Target, a PrcB C-terminal domain-containing protein from Gammaproteobacteria: MLGKSSGAFIRAAASLCLLLSAAGCGLMKTVPEPEDVRISEVRRSIHCGTEQRHAALSYFPTPEDWLGWQADRGLQIVSADKLPDGPLLLLEMGQRRTGGYFIEPKPDATIDRDRVMWLAGEWTRPGKDRMVTQMLTSPCVLLSIPPRDYRGFRIIDQNEELRSSLDLS

Starting binder, a 67-residue minibinder: QQLQQFAEMIKALFAGNVNPFLRTRIKKKFRKLKEHGGSMSKEELEKEEKQLEALMRTAREEQEAQQ

Computed backbone of the complex, before any changes:
């Protein structure tokens, strides 16, 4: 067997495990399996109303929760008629001294067995020779995420560094 | 070289619970170092090693938080 690694055997074993899960025999699996999901950007802004410099995550189970949060900060980042149904997640970079900063989230995320969503994104800064607006900014990105019973969120950057964690009770 | 040290640390880390997001990324980074590390510049090697260390640190912190 000795170094023989047949893709057919691997695929067959994976197919059998998948068939057991997909057969709807939930009686055999009471613990949620990890899953890969798609996420989408709803809106971004460079004026998200924070003076804090660290990154932050905020979770909104409904669009109404977002609208309340946005209003409490005195913001009009996105109007009610432009919001998708379902939950939203806000990624905040924190305050910066100039323009030219933004977050580019990856469109794929993973929900682990503990119901924590893991996201990846790129923290972009202005290029060395690029002219930028000399004004305070606070970049953020509002995401549409699938409805799940989340326990938390994590985001890492392009350097594999953890930028923010949010735990829900 | 530091590759053997990483292998030992990853083996110890994976003896505990590591979620699939981190496990996949750690495996991918380590494989890149093992297969291509000899052809990397000094700067590239240091960057890849720091990124692997960051992932392992996150995984350890998540394990400790679950206790």
């Amino acid at each position: 067997m000795l170094g023989k690694s047949s893709g057919a055997f691997i695929r067959a074993a994976a197919s059998l495990c998948l068939l057991l899960s997909a057969a709807g025999c939930g009686l055999m699996k009471t613990v949620p399996e990890p899953e890969d999901v798609r996420i989408s950007e709803v809106r971004r802004s460079i004026h998200c109303g924070t003076e804090q410099r660290h990154a932050a995550l905020s979770y909104f189970p409904t669009p109404e929760d977002w609208l309340g949060w946005q209003a409490d900060r005195g913001l009009q980042i996105v109007s009610a008629d432009k919001l998708p149904d379902g939950p939203l997640l806000l990624l905040e970079m924190g305050q910066r001294r100039t323009g030219g900063y933004f977050i580019e989230p990856k469109p794929d995320a993973t929900i682990d067995r503990d119901r924590v969503m893991w996201l990846a994104g790129e923290w972009t800064r202005p290029g060395k020779d690029r002219m930028v607006t000399q004004m305070l900014t606070s970049p953020c990105v509002l995401l549409s995420i699938p409805p799940r019973d989340y326990r938390g969120f994590r985001i890492i950057d392009q350097n594999e560094e953890l930028r923010s964690s949010l735990d829900l009770s | 070289q530091q590759l053997q040290q990483f292998a030992e640390m990853i083996k110890a880390l994976f003896a505990g619970n590591v979620n699939p997001f981190l496990r996949t990324r750690i495996k991918k980074k380590f494989r890149k170092l093992k297969e291509h590390g000899g052809s990397m510049s000094k700067e590239e090697l240091e960057k890849e090693e720091k990124q692997l260390e960051a992932l392992m640190r996150t995984a350890r912190e998540e394990q400790e938080a679950q206790q």

The site on the target combines a patch of β-strands with the loops around it. The strands present the indole ring of Trp118 alongside Thr110, Ile156, Asp112 and Arg154. One loop carries Asp114, and another carries Asn159, Glu160 and Glu161. The binder meets this surface with its second and third helices and the loop leading into helix 2. All structures and binding effects described here are predictions from computer models, not measurements.

## Mutant 1: Lys47Gln

Lys47, on the binder's helix 3, only grazes the target's Asn159. When you put Lys47Gln into the binder, predicted affinity rises. The glutamine makes equally light contact, while the binder's Phe21 now reaches the target's Leu119. These contacts do not clearly explain the gain. The mutant becomes the parent sequence, the best so far and the basis for further substitutions.

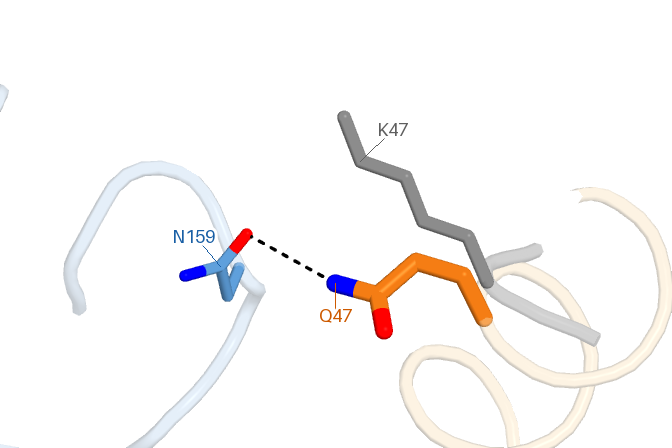
Lys47Gln beside the target's Asn159, with the old side chain in gray, the new one in orange and target residues in blue. Dashes in these pictures mark polar contacts in a single prediction; the description keeps to bonds found in a majority of the models.

## Mutant 2: Phe21Gln + Ala54Val

Phe21, on helix 2, rests against the target's Thr110, Trp118, Leu119 and Ile156, while Ala54, on helix 3, brushes its Glu160 and Glu161. This mutant's predicted binding is far weaker than that of the parent sequence, and no reliable bound arrangement emerges. A polar amide is probably a poor substitute for a ring in such nonpolar surroundings, although the valine may also contribute.

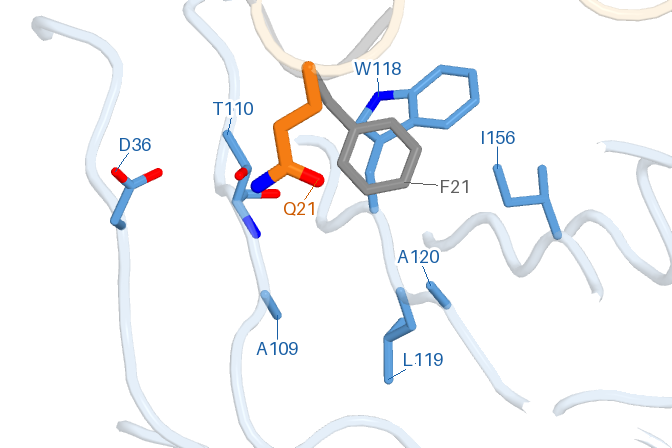
Phe21Gln overlaid on the parent's pose, near the target's Thr110, Trp118, Leu119 and Ile156.

## Mutant 3: Pro20Val + Phe21Ile

Pro20 lies against the target's Pro34, next to where Phe21 covers the strands. The computed result is much poorer binding. Val20 hardly reaches Pro34, and Ile21 keeps the target's Thr110 and Trp118 but loses Leu119 and Ile156. The binder's Asn19 trades packing for a hydrogen bond to the target's Asp112, and Arg25 and Thr58 lose packing too. Isoleucine seems too short to span the patch, but the two substitutions cannot be separated.

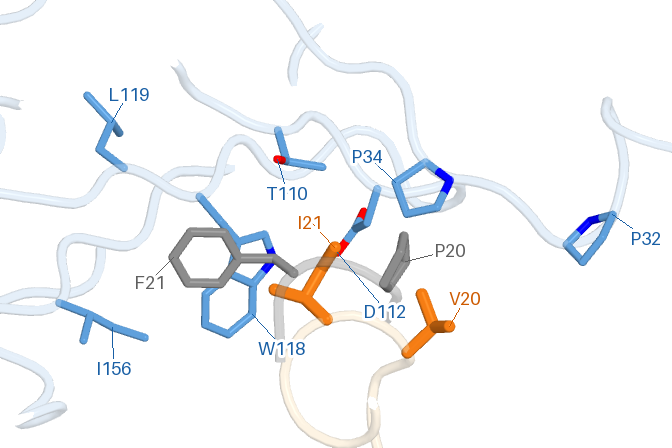
Pro20Val + Phe21Ile with the target's Pro34, Thr110, Trp118, Leu119 and Ile156.

## Mutant 4: Leu22Val + Gln66Phe

Leu22, on helix 2, leans on the target's Trp118, and Gln66, near the end of helix 3, hydrogen-bonds to its Asp114. With both substitutions in place, predicted affinity falls steeply, and the model cannot place the binder with confidence. Valine has less reach than leucine, and phenylalanine cannot donate a conventional hydrogen bond to a carboxylate. Either could account for the loss.

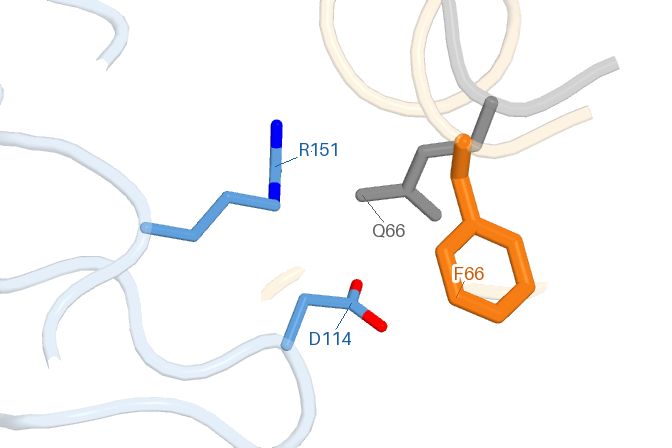
Gln66Phe overlaid on the parent's pose, near the target's Asp114 and Arg151.

## Mutant 5: Phe21Met

Here the ring that spans the target's Thr110, Trp118, Leu119 and Ile156 is the only thing replaced. Binding is predicted to be far weaker than the parent's, with no dependable pose. Methionine is nonpolar and similar in size, so hydrophobicity alone appears insufficient. Taken with the glutamine and isoleucine mutants, this suggests that the patch prefers a flat, rigid aromatic ring.

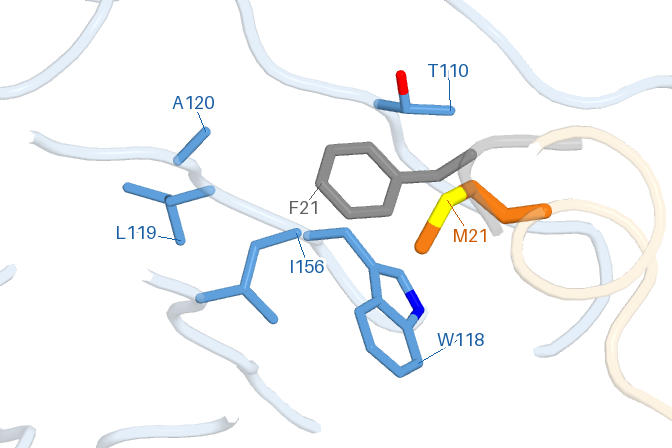
Phe21Met with the target's Thr110, Trp118, Leu119, Ala120 and Ile156.

## Mutant 6: Asn19Pro

Asn19, in the loop just before helix 2, touches the target's Asp112 and Trp118. The prediction for Asn19Pro is improved binding. Proline keeps only the Trp118 contact, and the binder's Phe21 slips away from the target's Leu119, so added contacts are not the explanation. Proline may stiffen the entry to the helix while offering the indole a nonpolar ring. The substitution joins the parent sequence.

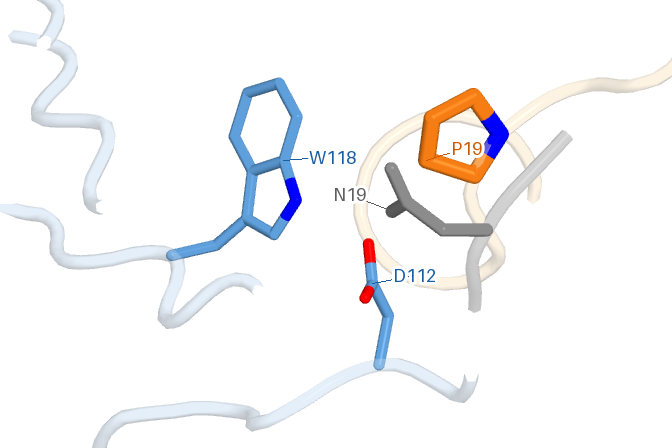
Asn19Pro beside the target's Asp112 and Trp118.

## Mutant 7: Leu55Arg + Thr58Val

On helix 3, Leu55 lies against the target's Glu160 and Thr58 against its Trp118. When both are replaced, predicted affinity drops sharply and no convincing complex forms. An arginine near a glutamate might look attractive, but opposite charges help only where the geometry allows. The arginine may fit badly, or the threonine's hydroxyl may be missed.

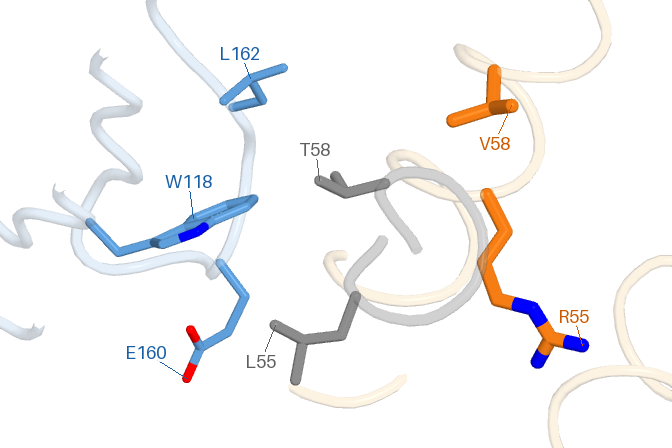
Leu55Arg + Thr58Val overlaid on the parent's pose, with the target's Trp118, Glu160 and Leu162.

## Mutant 8: Leu55Tyr

Leu55, the neighbor of the target's Glu160, now changes alone. Modelled binding is far weaker than that of the parent sequence, and the binder finds no trustworthy position. A glutamate has nonpolar carbons behind its charged tip, which a leucine can nestle against. The longer, stiffer tyrosine probably does not fit the same space.

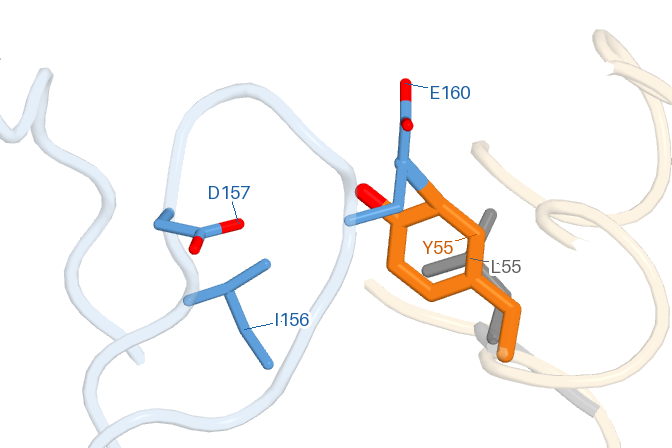
Leu55Tyr near the target's Ile156, Asp157 and Glu160.

## Mutant 9: Gln51Asn

Gln51, on helix 3, lies along the target's Asn159 and Glu160. Binding is predicted to be essentially unaffected by Gln51Asn. The shorter amide keeps both contacts. Nearby, the binder's Lys29 gains a salt bridge to the target's Glu160, and Ala54 and Thr58 settle closer to the same loop, without net benefit. Either amide appears to serve, and Gln51 stays.

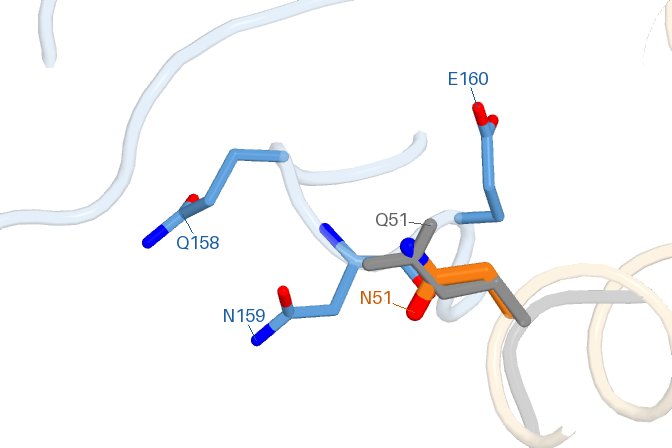
Gln51Asn with the target's Gln158, Asn159 and Glu160.

## Mutant 10: Lys29Arg

Lys29, on helix 2, rests against the target's Glu160. When arginine takes its place, predicted affinity holds. Arg29 retains the contact and adds a salt bridge, and the binder's Ala54 also meets Glu160. The new ion pair may earn little because both charges must give up some water to form it. The parent keeps its lysine.

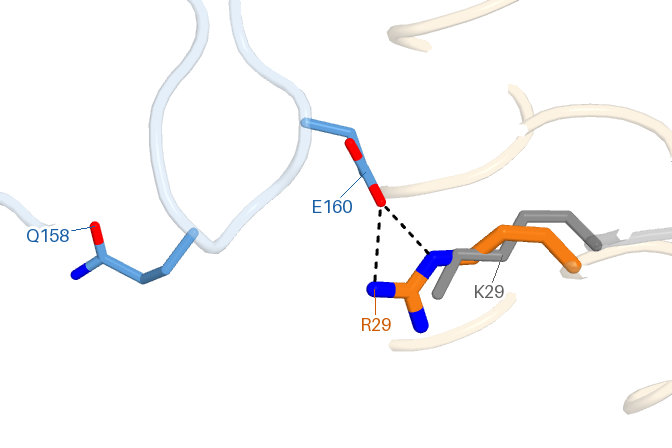
Lys29Arg near the target's Gln158 and Glu160.

## Mutant 11: Lys29Leu

The same lysine beside the target's Glu160 now becomes a nonpolar residue. This mutant's predicted binding is far weaker than the parent's. Leu29 makes no lasting contact with the target. Since lysine and arginine perform alike, the position seems to need a long, positively charged side chain, though length and charge are lost together here.

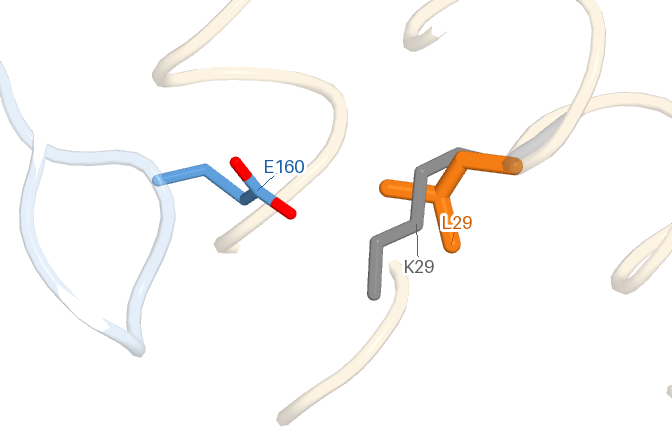
Lys29Leu and the target's Glu160.

## Mutant 12: Leu22Tyr

Leu22 is one of the binder side chains gathered around the target's Trp118. The calculation points to much poorer binding for Leu22Tyr, with no well-defined pose. An aromatic partner is not automatically good for a tryptophan, and tyrosine's bulk or hydroxyl may disrupt this cluster. Together with the mutant containing the smaller valine, this hints at a space sized for leucine.

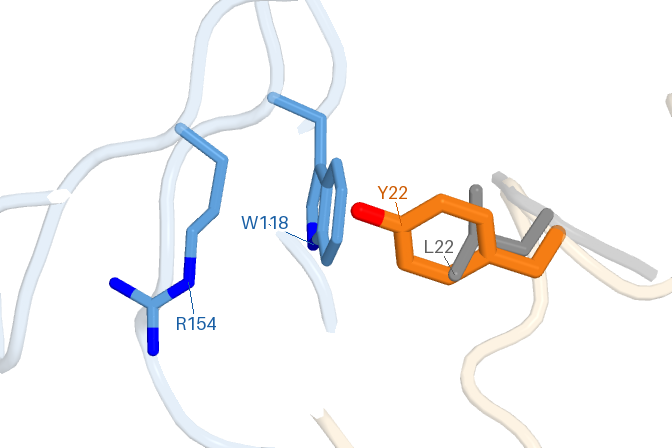
Leu22Tyr overlaid on the parent's pose, near the target's Trp118 and Arg154.

## Mutant 13: Pro19Ala + Leu55Gln

Pro19 touches the target's Trp118, and Leu55 its Glu160. When you introduce both substitutions, predicted affinity falls heavily and the binder's placement becomes uncertain. Alanine gives up proline's backbone restraint, while glutamine makes a nonpolar contact polar. The other replacements of Leu55 cast suspicion on the glutamine, but neither substitution is tested alone.

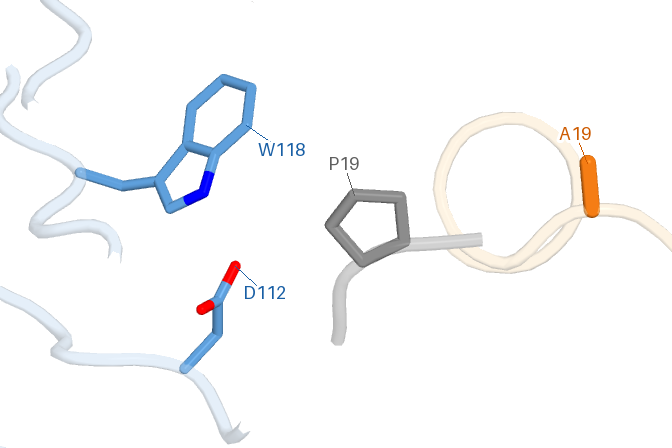
Pro19Ala overlaid on the parent's pose, beside the target's Asp112 and Trp118.

## Mutant 14: Thr24Arg + Gln66Arg

Thr24, on helix 2, has no consistent contact with the target, and Gln66 now only skims its Asp114. The mutant's predicted binding is stronger than that of the parent sequence.

Arg24 forms a salt bridge with the target's Asp36 and a hydrogen bond with its Thr110. Arg66 pairs with the target's Asp112 and Asp114 and lies against Val116, despite the like charge of Arg154 close by. Packing also grows between the binder's Pro19, Phe21 and Glu62 and the target's Asp112, Leu119 and Arg154, respectively. Long cationic side chains probably succeed by reaching underused carboxylates at the rim, though each arginine's share is unknown. Both are carried forward.

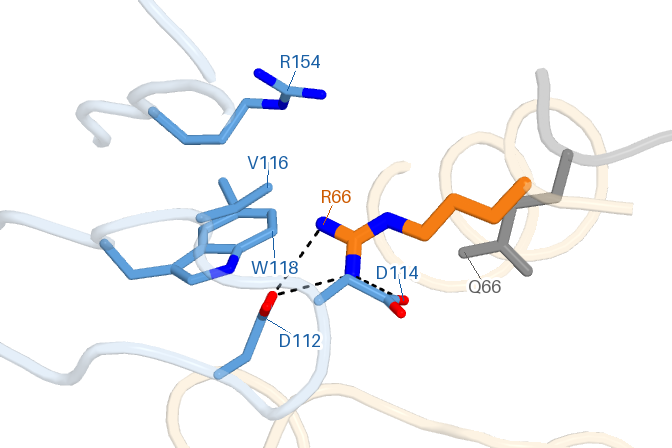
Gln66Arg with the target's Asp112, Asp114, Val116, Trp118 and Arg154.

## Mutant 15: Gln1Ser

Gln1, at the binder's amino terminus, makes no persistent contact with the target. Computed binding is about the same with Gln1Ser. Serine is equally uninvolved, as one would expect for a position away from the interface. The parent sequence is unchanged.

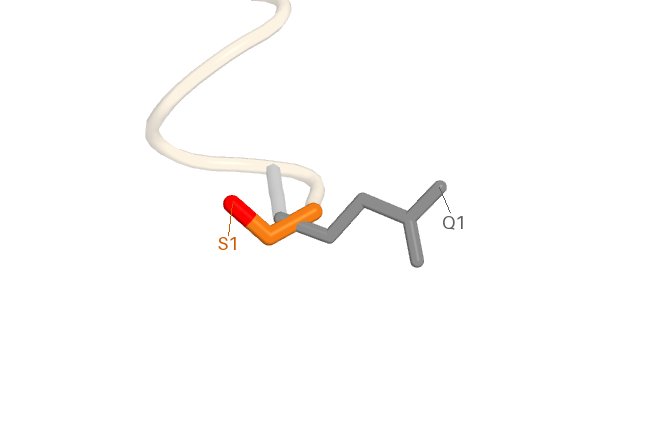
Gln1Ser, with no target residue near enough to be drawn.

## Mutant 16: Lys29Arg + Glu62Ile

Lys29 touches the target's Glu160. Glu62, on helix 3, lies against the target's Trp118 and Arg154 and forms a salt bridge with the latter. With this pair of substitutions, predicted affinity falls a long way.

Arg29 again pairs with Glu160, while Ile62 keeps Trp118 but loses Arg154. The binder's Pro19 and Phe21 also shed contacts, and Gln51 shifts its hydrogen bond from the target's Asn159 to the Gln158 backbone. Because Lys29Arg was neutral in an earlier parent, Glu62Ile is the likelier cause. Removing the glutamate may leave the target's Arg154 uncompensated beside the binder's Arg66.

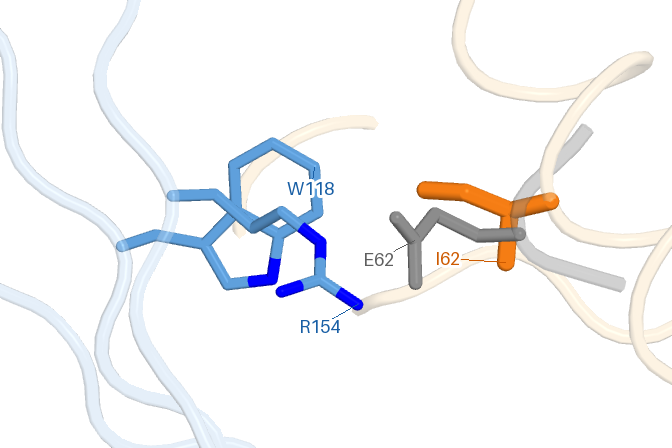
Glu62Ile beside the target's Trp118 and Arg154.

## Mutant 17: Leu55Phe

Leu55 still sits against the target's Glu160. With phenylalanine there, binding is predicted to be far weaker than the parent's. The ring touches both Glu160 and Ile156 of the target, but the binder's Arg25 loses its packing with Ile156 and its salt bridge to Glu160. Gln51 also loses its hydrogen bond to the target's Asn159. The ring apparently gains contact by crowding out more useful interactions, which may be tyrosine's problem too.

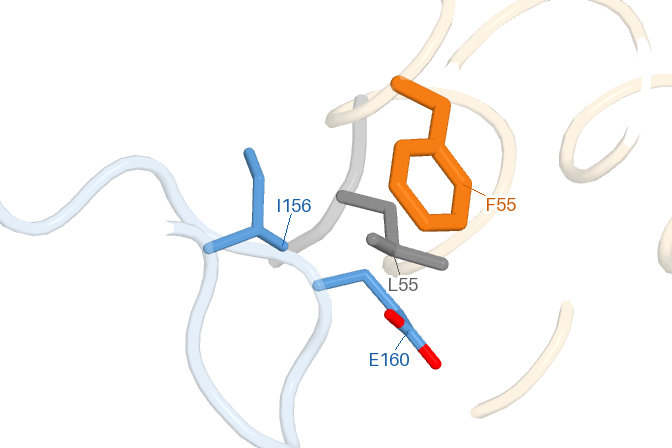
Leu55Phe with the target's Ile156 and Glu160.

## Mutant 18: Pro19Leu + Arg66His

Pro19 contacts the target's Asp112 and Trp118, and Arg66 forms salt bridges with its Asp112 and Asp114. The predicted result is much poorer binding. Leu19 keeps proline's partners, but His66 only brushes the target's Asp114 and Arg151, and the binder's Phe21 and Glu62 lose some packing. A shorter, mostly uncharged histidine probably cannot replace the arginine, although lost rigidity at position 19 could matter as well.

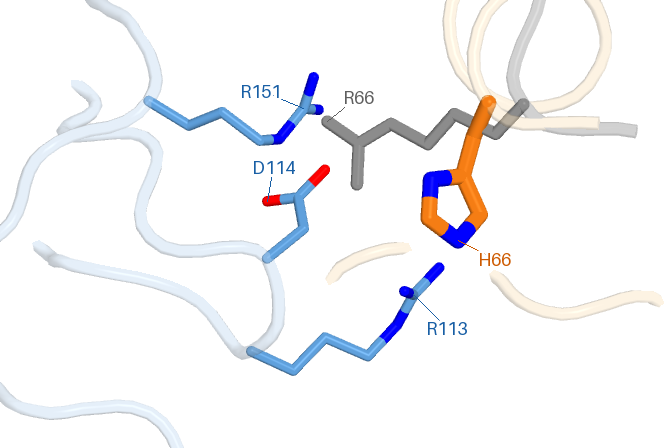
Arg66His, with the old binder overlaid on the new pose, near the target's Arg113, Asp114 and Arg151.

## Mutant 19: Ala54Ser

Ala54 is in faint contact with the target's Glu160 and Glu161. When you put serine there, predicted affinity holds. Ser54 hydrogen-bonds to the backbone of Glu160, while the binder's Arg57 loses its salt bridge to Glu161. The gain and loss plausibly cancel, and the alanine is retained.

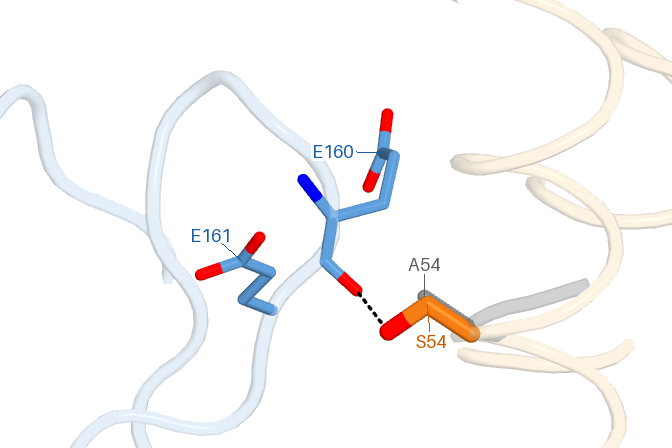
Ala54Ser beside the target's Glu160 and Glu161.

## The resulting design

The best design is mutant 14, which carries Asn19Pro + Thr24Arg + Lys47Gln + Gln66Arg. It is predicted to bind far better than the starting binder, and its interface is modelled with confidence.

Final sequence: QQLQQFAEMIKALFAGNVPPFLRRRIKKKFRKLKEHGGSMSKEELEQEEKQLEALMRTAREEQEARQ

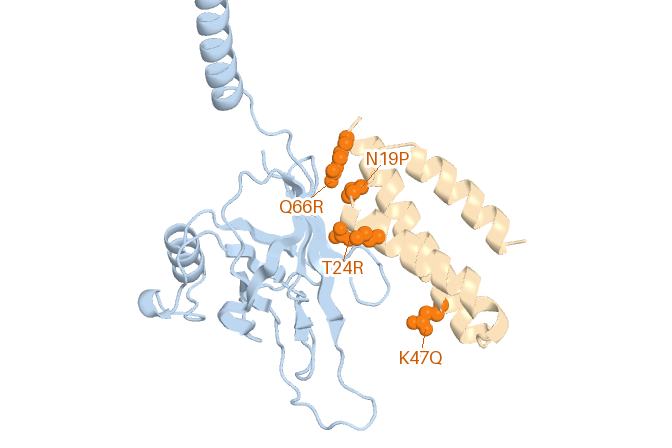
The whole final complex, with the target in pale blue, the binder in pale orange and the side chains that differ from the start as orange spheres.

## What the target asks of a binder

The predictions favor a closely fitted nonpolar center around the target's Trp118 and Ile156. In the binder, this means phenylalanine at 21 and leucine at 22, supported by proline at 19. Pro20 and Thr58 also line this region, though they are never changed alone. Leucine at 55 suits the space beside the target's Glu160.

Around that center, the predictions favor complementary charges. Arginines at binder positions 24 and 66, tested as a pair, reach the target's Asp36, Asp112 and Asp114. Arg25 and either lysine or arginine at 29 face its Glu160, while Glu62 answers its Arg154. Glutamine is preferred to lysine at 47 for unclear reasons, and positions 1, 51 and 54 tolerate the conservative changes tried.

The models argue against losing the ring at 21, putting tyrosine at 22 or an aromatic residue at 55, and replacing the charges at 29 or, probably, 62 with nonpolar side chains. On this target, a new contact appears worthwhile only if it leaves the neighboring packing and ion pairs intact.